A helical minibinder against killer cell lectin-like receptor subfamily F member 1

A tryptophan on a short helix marked this site on killer cell lectin-like receptor subfamily F member 1, from Percomorphaceae. Leucines and an arginine shared its helix, and a loop rich in threonine, phenylalanine and glycine lay alongside. Every structure and outcome described here was computed, and no affinity was measured.

Target sequence: MMWSLLFMSLISLMLIPENRTWLDSLIYCRDHNMDLAYIHDNETQVWAELELQNSTSPFVWLGLHYTCTLGFWFWVGGHPLQYKNWDPNEKGANECDMSVAINKDNQYWYSKPDNETFNFMCII

Starting binder: SRTLAEDAGFAEIALEVFQLAIRMGDSAPDIRKKYNALAKELRDLRKELKRVLRAGEGTEEDEAALRLVERLEREHRAAYEDAMAAQ

Folding the sequences together gives this model.
């Protein structure tokens, strides 16, 4: 319990090593009183990179989504997109139904169809 | 290939985006444009869910989705009215 409490207060991110669609990943996190991972600065990105070592998939879902209805990127939980870690060659969403996954090997962000199944990361 | 219930789940997320746009200080014309887009999506989902259920083709999941969509329509309108009153 001491380790778990200290660990939870220092690390807010948790990798779930199960392959799910983006929507099912979000539902899982919220059913467990968490949300899909929100990365707002370089420190949070570094913690996410450490959690990626537990991944069994090449990409890991984050809570960043593009909604065609409203036409912009947002973090679930109601946060604007400010800090970015896109692959330099990534063009952003030019199709509907796109969400963001972090690559295990290079830690860059990629837009992926939200019906693909990957491991995902929750934030407490 | 999404089910109607999945579409309702994504519409709930779109409502979160609409509420964020209001908090970010979108202009009244931009809020109205976003309101109309999501309101149309919710109305179309409600109509299709009702059609499927009346035809006896719906599932319990579709019944739950209809309740969700009707709640989202109310919340969406309320958020819009509050935002416009603050203008």
């Amino acid at each position: 319990m001491m380790w778990s409490l200290l660990f939870m207060s220092l690390i807010s991110l948790m990798l779930i090593p199960e392959n799910r669609t983006w929507l099912d990943s979000l539902i899982y996190c919220r059913d467990h009183n968490m949300d899909l991972a929100y990365i707002h600065d370089n420190e949070t990105q570094v913690w996410a990179e450490l959690e990626l070592q537990n991944s069994t998939s090449p990409f890991v879902w984050l809570g960043l989504h593009y909604t065609c209805t409203l036409g912009f990127w947002f973090w679930v939980g109601g946060h604007p997109l400010q800090y970015k870690n896109w692959d330099p060659n990534e063009k952003g969403a030019n199709e509907c139904d796109m969400s963001v996954a972090i690559n295990k090997d290079n830690q860059y962000w990629y837009s992926k169809p939200d019906n693909e199944t990957f491991n995902f990361m929750c934030i407490i | 290939s999404r089910t109607l219930a999945e579409d309702a789940g994504f519409a709930e997320i779109a409502l979160e985006v609409f509420q964020l746009a209001i908090r970010m200080g979108d202009s009244a014309p931009d809020i109205r444009k976003k309101y109309n887009a999501l309101a149309k999506e919710l109305r179309d989902l409600r109509k299709e869910l009702k059609r499927v259920l009346r035809a006896g083709e719906g599932t319990e999941e579709d019944e739950a989705a209809l309740r969700l969509v009707e709640r989202l329509e109310r919340e969406h309108r309320a958020a819009y009215e509050d935002a416009m009153a603050a203008q």

The binder had 87 residues in three helices. Its first helix ran from the target's Trp22 and Leu23 across Phe74 and Phe72 to Pro80, while its second met the target's Thr69, Leu70 and Phe72. Each variant carried one or more swaps in the binder and was compared with the incumbent, the best design up to that point.

The first variant combined Arg2Lys, Leu20Glu and Leu38Phe. Arg2 had formed salt bridges with the target's Asp97 and Asp114, Leu20 had rested on its Phe72 and the stretch from Gly78 to Pro80, and Leu38 had met its Thr69. Predicted binding was far weaker, and no reliable placement emerged. Burying a carboxylate on Leu20's largely nonpolar patch was a plausible cause, though the swaps were not separated.

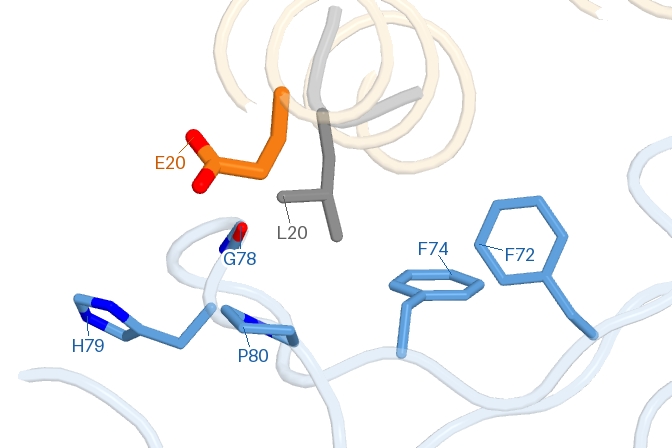
Leu20Glu beside target Phe72, Phe74, Gly78, His79 and Pro80, with the old side chain gray, the new one orange and target residues blue. Here and below, any dashes link polar atoms that lie close in one sampled model; the description keeps to bonds found in a majority of the models.

Met84Ile altered a third-helix residue that had no lasting contact with the target. Predicted binding was essentially unchanged, and the starting design stayed. Isoleucine made no steady contact either, as expected away from the interface.

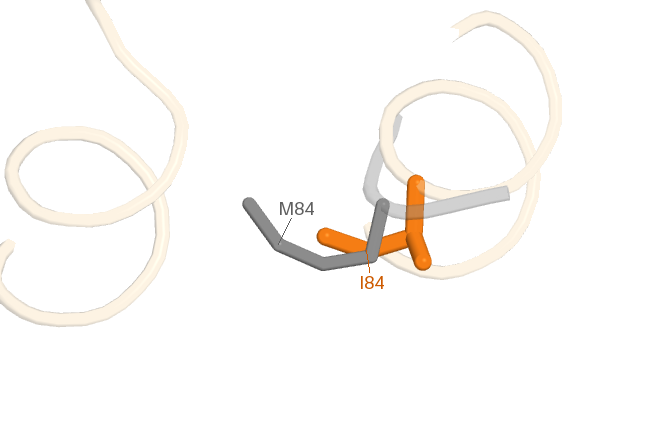
Met84Ile, with no target residue near enough to be drawn.

Gly9Leu, Ile13Val and Gln19Leu came together on the first helix. Ile13 had sat against the target's Trp22, Leu26 and Phe74, while Gly9 and Gln19 had no regular partners. The variant was predicted to bind better and became the incumbent with all three swaps. Leu9 reached the target's Leu23, Val13 kept Trp22 and Phe74 but let go of Leu26, and Leu19 stayed clear. Added nonpolar contact or a steadier helix may have contributed, but no one swap could be credited.

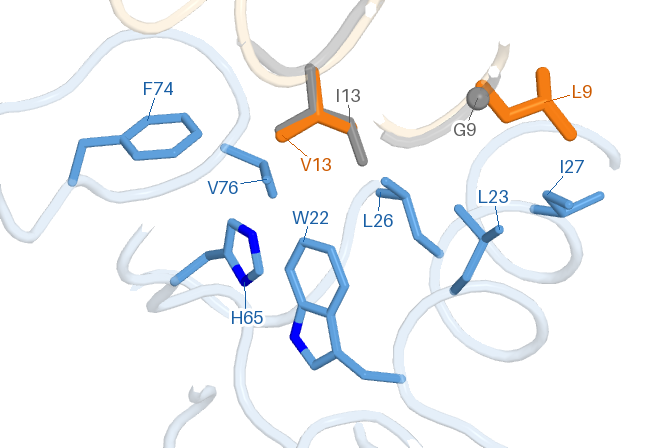
Ile13Val and Gly9Leu among target Trp22, Leu23, Leu26, Ile27, His65, Phe74 and Val76.

Glu16Trp replaced a glutamate that had paired with the target's Arg30 and hydrogen-bonded to the backbone of its Gly77. The swap was expected to hurt badly and was dropped. The binder could no longer be placed with confidence. A bulky, neutral indole cannot form a salt bridge and probably fitted this polar spot poorly.

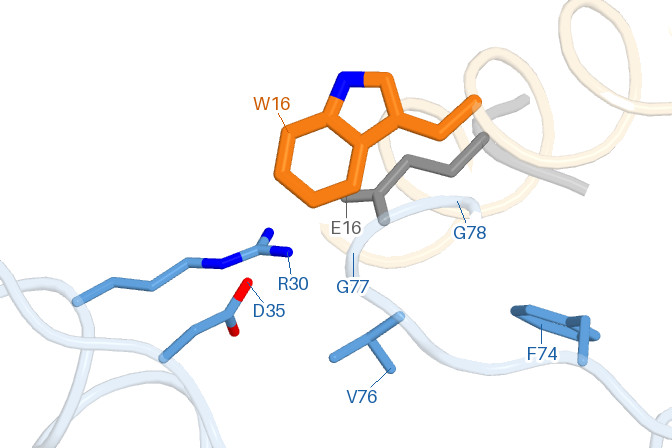
Glu16Trp near target Arg30, Asp35, Phe74, Val76, Gly77 and Gly78.

Another variant joined Arg2Gln, Leu9Gly and Lys34Arg. Arg2 had engaged the target's Asp97 and Asp114, Leu9 its Leu23, and Lys34 its Leu70 and Phe72. This was expected to be a much weaker binder and was set aside. No dependable model of the complex resulted. Losing both a charge pairing and a nonpolar contact might have explained it, although the arginine at 34 could not be cleared.

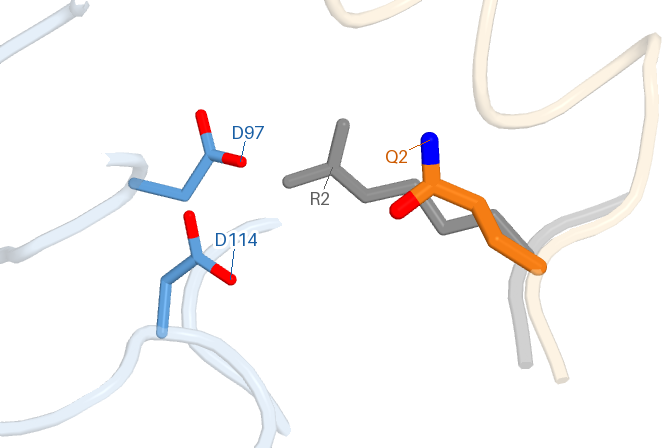
Arg2Gln with target Asp97 and Asp114, the variant laid onto the earlier design's pose.

Phe10Ile changed the residue nestled among the target's Trp22, Leu23, His65 and Asp114. It was predicted to diminish binding sharply, so phenylalanine stayed. Isoleucine held Trp22 and Leu23 but fell short of His65 and Asp114. The binder's Val13 gained the target's Val76, while its Val17 and Lys34 lost Leu70 and its Leu38 lost Thr69. The pocket seemed to need a ring's reach and flat shape, without which the binder shifted.

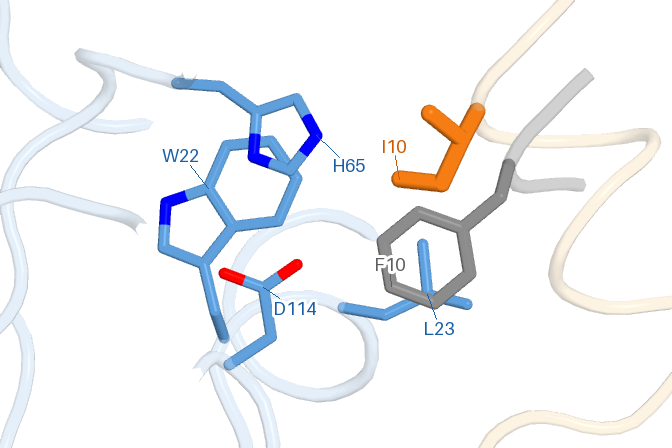
Phe10Ile among target Trp22, Leu23, His65 and Asp114.

Phe10Thr, Glu16Arg and Glu41His were tried together. Phe10 had filled that same pocket, Glu16 had bound the target's Arg30 and Gly77, and Glu41 had hydrogen-bonded to its Thr69. The variant was predicted to bind far worse and was discarded. Its position on the target was left uncertain. Removing the ring and setting a positive charge opposite Arg30 were both likely liabilities, given the earlier single swaps at those positions.

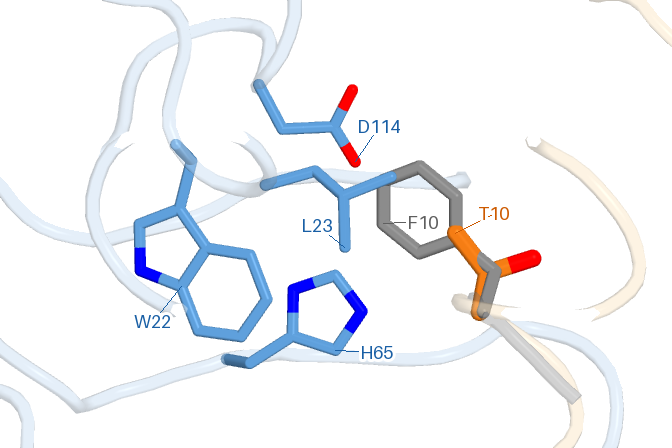
Phe10Thr with target Trp22, Leu23, His65 and Asp114, the variant overlaid on the earlier design's pose.

Leu9Ile exchanged the leucine lying against the target's Leu23 for its isomer. Predicted binding was weaker, and leucine was retained. Isoleucine kept Leu23 and even added the target's Ile27, so the contacts did not explain the loss. Its branching near the backbone may have suited the helix less well.

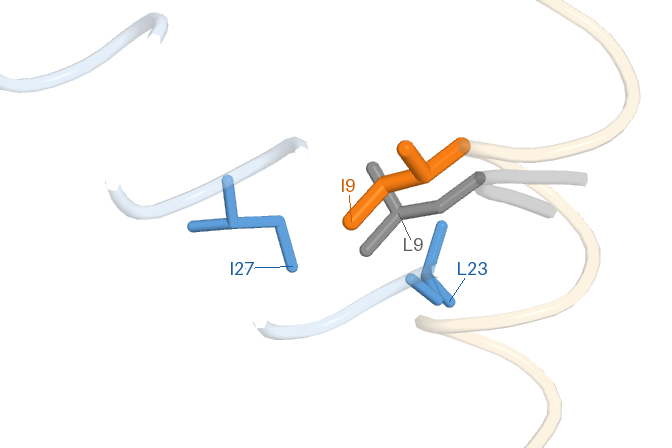
Leu9Ile beside target Leu23 and Ile27.

Ala14Asp replaced a first-helix alanine that had only grazed the target's Leu70. The swap was predicted to boost binding and joined the incumbent. Aspartate lay against the target's Thr67 and hydrogen-bonded to it. A short polar side chain apparently supplied a partner that alanine's methyl group could not.

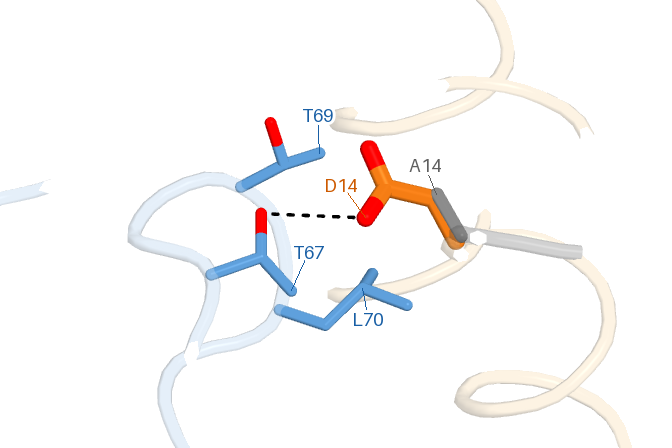
Ala14Asp near target Thr67, Thr69 and Leu70.

Val17Gly removed a side chain that had pressed against the target's Thr67, Leu70, Phe72 and Phe74. Predicted binding was much stronger, and this variant took over as incumbent. Glycine merely brushed Leu70, Phe72 and Phe74, while the binder's Val13 gained contact with the target's His65. Although glycine usually destabilizes a helix, valine may have been propping this one away from the target, and its removal perhaps let the neighbors settle in.

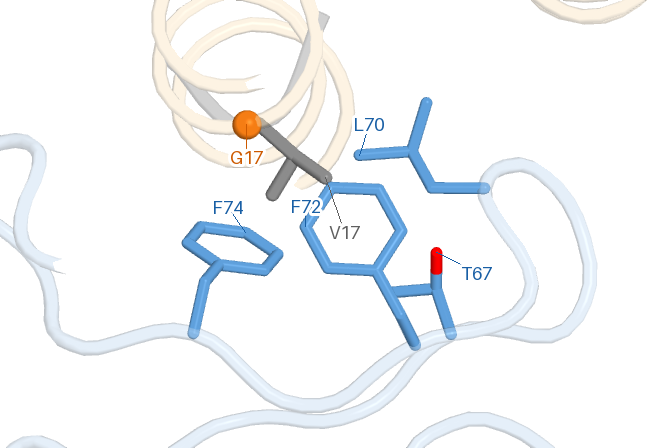
Val17Gly facing target Thr67, Leu70, Phe72 and Phe74.

Asp14His, Arg23Thr and Lys34Phe made up the next variant. Asp14 had bonded to the target's Thr67, Arg23 to the backbone of its Gly78, and Lys34 had leaned on its Leu70 and Phe72. Predicted binding held about level, leaving the incumbent in place. His14 preserved the hydrogen bond, Phe34 kept the same nonpolar partners, and Thr23 lost touch with the target. The binder's Glu6 also came near the like-charged target Asp24. Position 14 appeared not to require a negative charge, though gains and losses could have canceled.

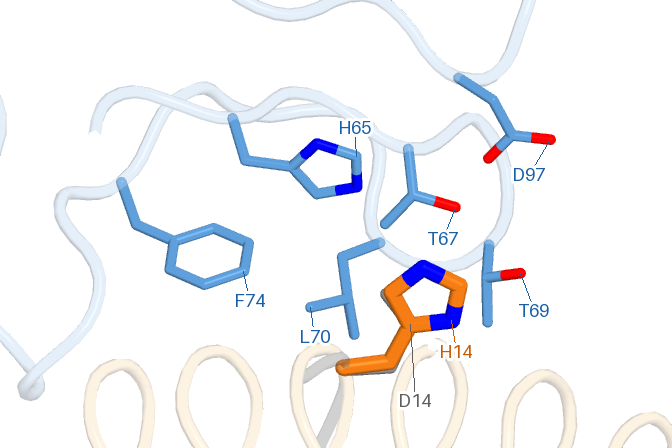
Asp14His near target His65, Thr67, Thr69, Leu70, Phe74 and Asp97.

Glu6Asp, Glu16Gln and Leu38Phe followed. Glu6 had touched the target's Leu23, Glu16 its Arg30 and Gly77, and Leu38 its Thr69. The combination was expected to hurt and was not kept. Asp6 and Phe38 retained their partners, but Gln16 lost both the salt bridge and the backbone hydrogen bond and just skimmed the target's Val76. Because glutamine is close to glutamate in size, the missing charge was the leading suspect, though it was not tested alone.

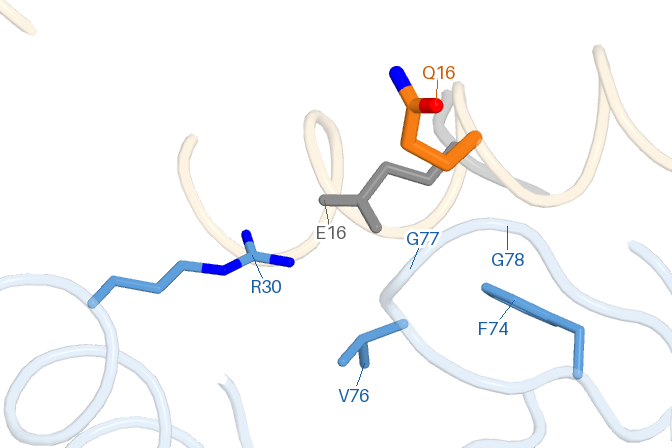
Glu16Gln near target Arg30, Phe74, Val76, Gly77 and Gly78.

Glu41Lys reversed the charge of the second-helix residue that had hydrogen-bonded to the target's Thr69. It made no real difference to predicted binding, and glutamate stayed. Lysine lay against Thr69 without the bond, suggesting that this interaction at the edge of the site mattered little.

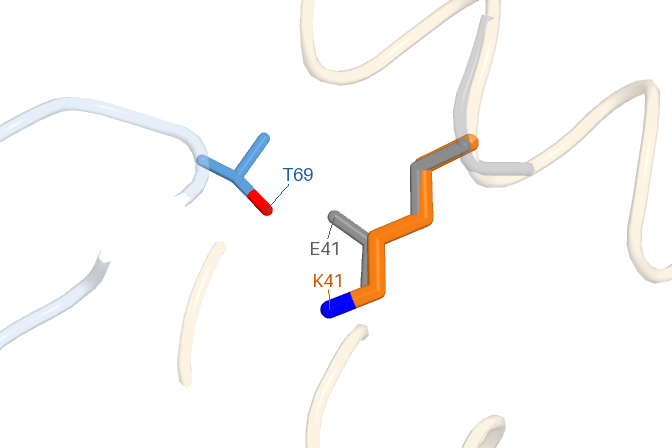
Glu41Lys beside target Thr69.

Arg2His altered the loop residue that had rested on the target's Asp97 and formed salt bridges with it and Asp114. The variant was predicted to bind about equally well and was not adopted. Histidine still met Asp97 and hydrogen-bonded to Asp114. A polar contact seemed able to stand in for the salt bridges, which made lost charge at position 2 a less convincing explanation for the earlier result with glutamine.

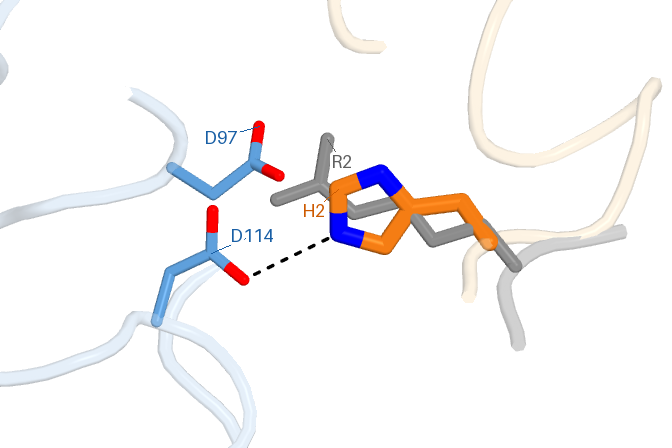
Arg2His with target Asp97 and Asp114.

Glu6Asp was then tried alone, shortening the side chain that lay against the target's Leu23. It was expected neither to help nor to hurt, and the incumbent stood. Aspartate kept the contact. This pointed to Glu16Gln or Leu38Phe as the source of the earlier loss in that combination.

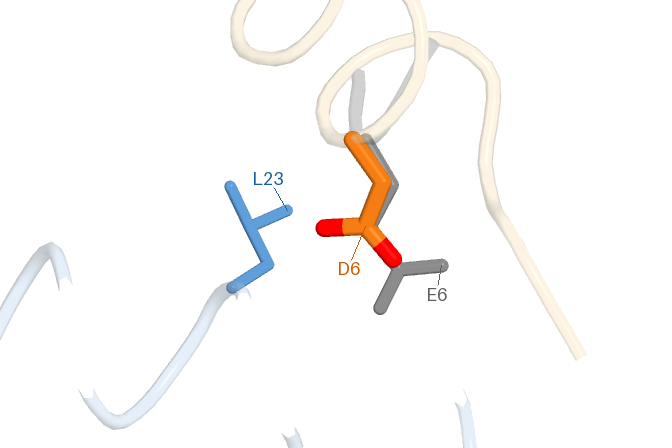
Glu6Asp beside target Leu23.

Val13Tyr, Asp14Tyr and Gly17Trp placed aromatic rings along the first helix. Val13 had met the target's Trp22, His65 and Phe74, Asp14 its Thr67, and Gly17 had lightly touched its Leu70, Phe72 and Phe74. The variant was expected to be a far weaker binder and was passed over. Tyr13 lay instead on the target's Leu23, Leu26 and Arg30. Tyr14 hydrogen-bonded to His65 and reached Thr67, Leu70 and Phe74, while Trp17 pressed on Leu70, Phe72 and Phe74. Meanwhile the binder's Arg23 lost the target's Gly78, and its Leu38 lost Thr69. Together the rings probably wedged the binder out of position despite their new contacts.

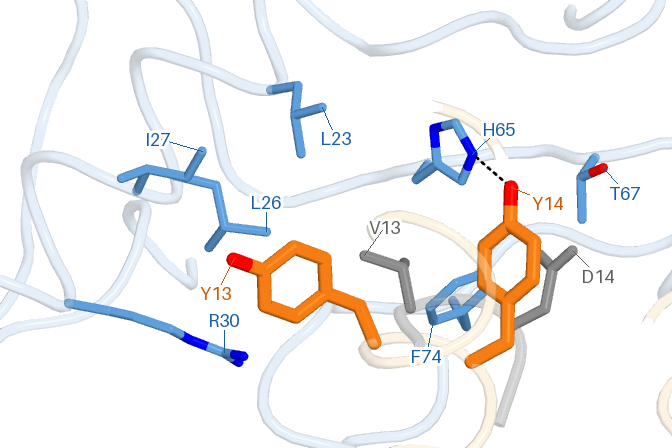
Asp14Tyr and Val13Tyr among target Leu23, Leu26, Ile27, Arg30, His65, Thr67 and Phe74.

Phe10Tyr added a hydroxyl to the ring seated among the target's Trp22, Leu23, His65 and Asp114. Predicted binding was about the same, so phenylalanine remained. Tyrosine kept those contacts and hydrogen-bonded to Asp114, but the binder's Arg2 lost its salt bridge to that residue. One polar interaction seemingly replaced another, while the ring went on filling the pocket.

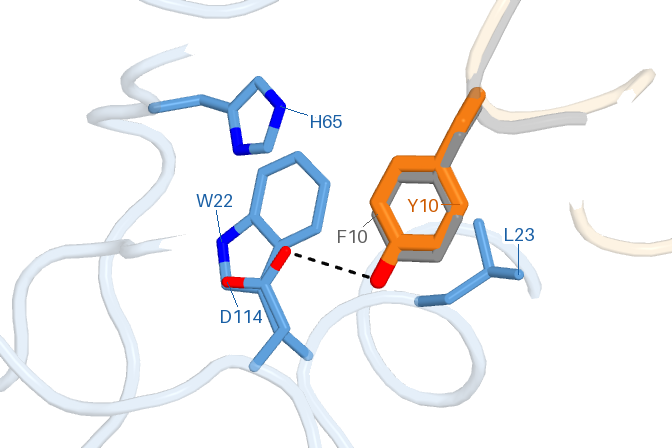
Phe10Tyr among target Trp22, Leu23, His65 and Asp114.

Ala37Leu enlarged a second-helix residue that had sat against the target's Thr69. The swap was predicted to be neutral and was not carried forward. Leucine made only glancing contact with Thr69, so its extra bulk apparently found nothing to fill.

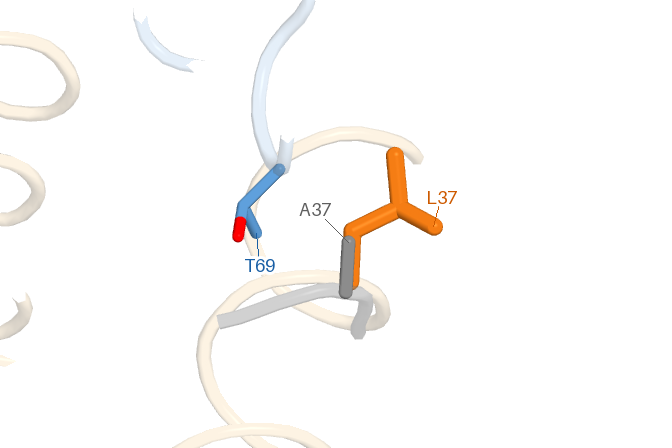
Ala37Leu beside target Thr69.

Lys47Asn changed a residue farther along the second helix, with no steady partner on the target. Predicted binding scarcely moved, and lysine stayed. Asparagine likewise remained out of contact.

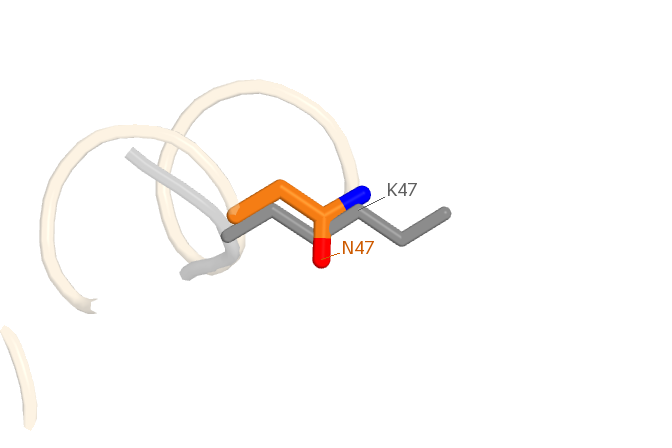
Lys47Asn, with no target residue close enough to be shown.

The best design overall was the incumbent established by Val17Gly, which also carried Gly9Leu, Ile13Val, Ala14Asp and Gln19Leu. It was predicted to bind far better than the starting design, with a confidently modelled interface.

Final binder: SRTLAEDALFAEVDLEGFLLAIRMGDSAPDIRKKYNALAKELRDLRKELKRVLRAGEGTEEDEAALRLVERLEREHRAAYEDAMAAQ

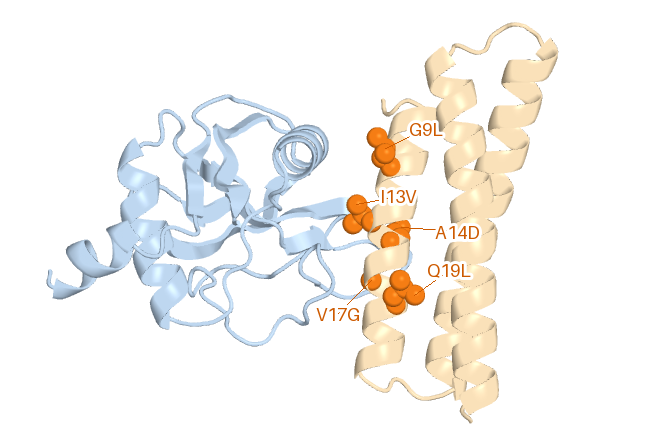
The whole final complex, with the target pale blue, the binder pale orange and the side chains that differ from the start as orange spheres.

Overall, the predictions favored a first helix that could lie close to the target. They called for an aromatic ring, phenylalanine or tyrosine, at binder position 10 against the target's Trp22, Leu23 and His65, and for glutamate at 16 facing its Arg30 and Gly77. Glycine did best at 17, opposite the target's Leu70, Phe72 and Phe74. Position 14 benefited from a hydrogen-bonding partner for the target's Thr67, with aspartate helping and histidine apparently tolerated. Leucine at 9, valine at 13 and leucine at 20 supplied nonpolar contact, although the last two were never varied alone. Binder positions 2, 6, 37 and 41 accepted the single swaps tried, as did 47 and 84 outside the interface.

The predictions weighed against losing the ring at 10, giving up the acid at 16, using isoleucine at 9 or crowding 13, 14 and 17 with large rings together, and less certainly against a charge at 20. On this target, added contacts often brought no predicted gain, and a close fit appeared to count for more.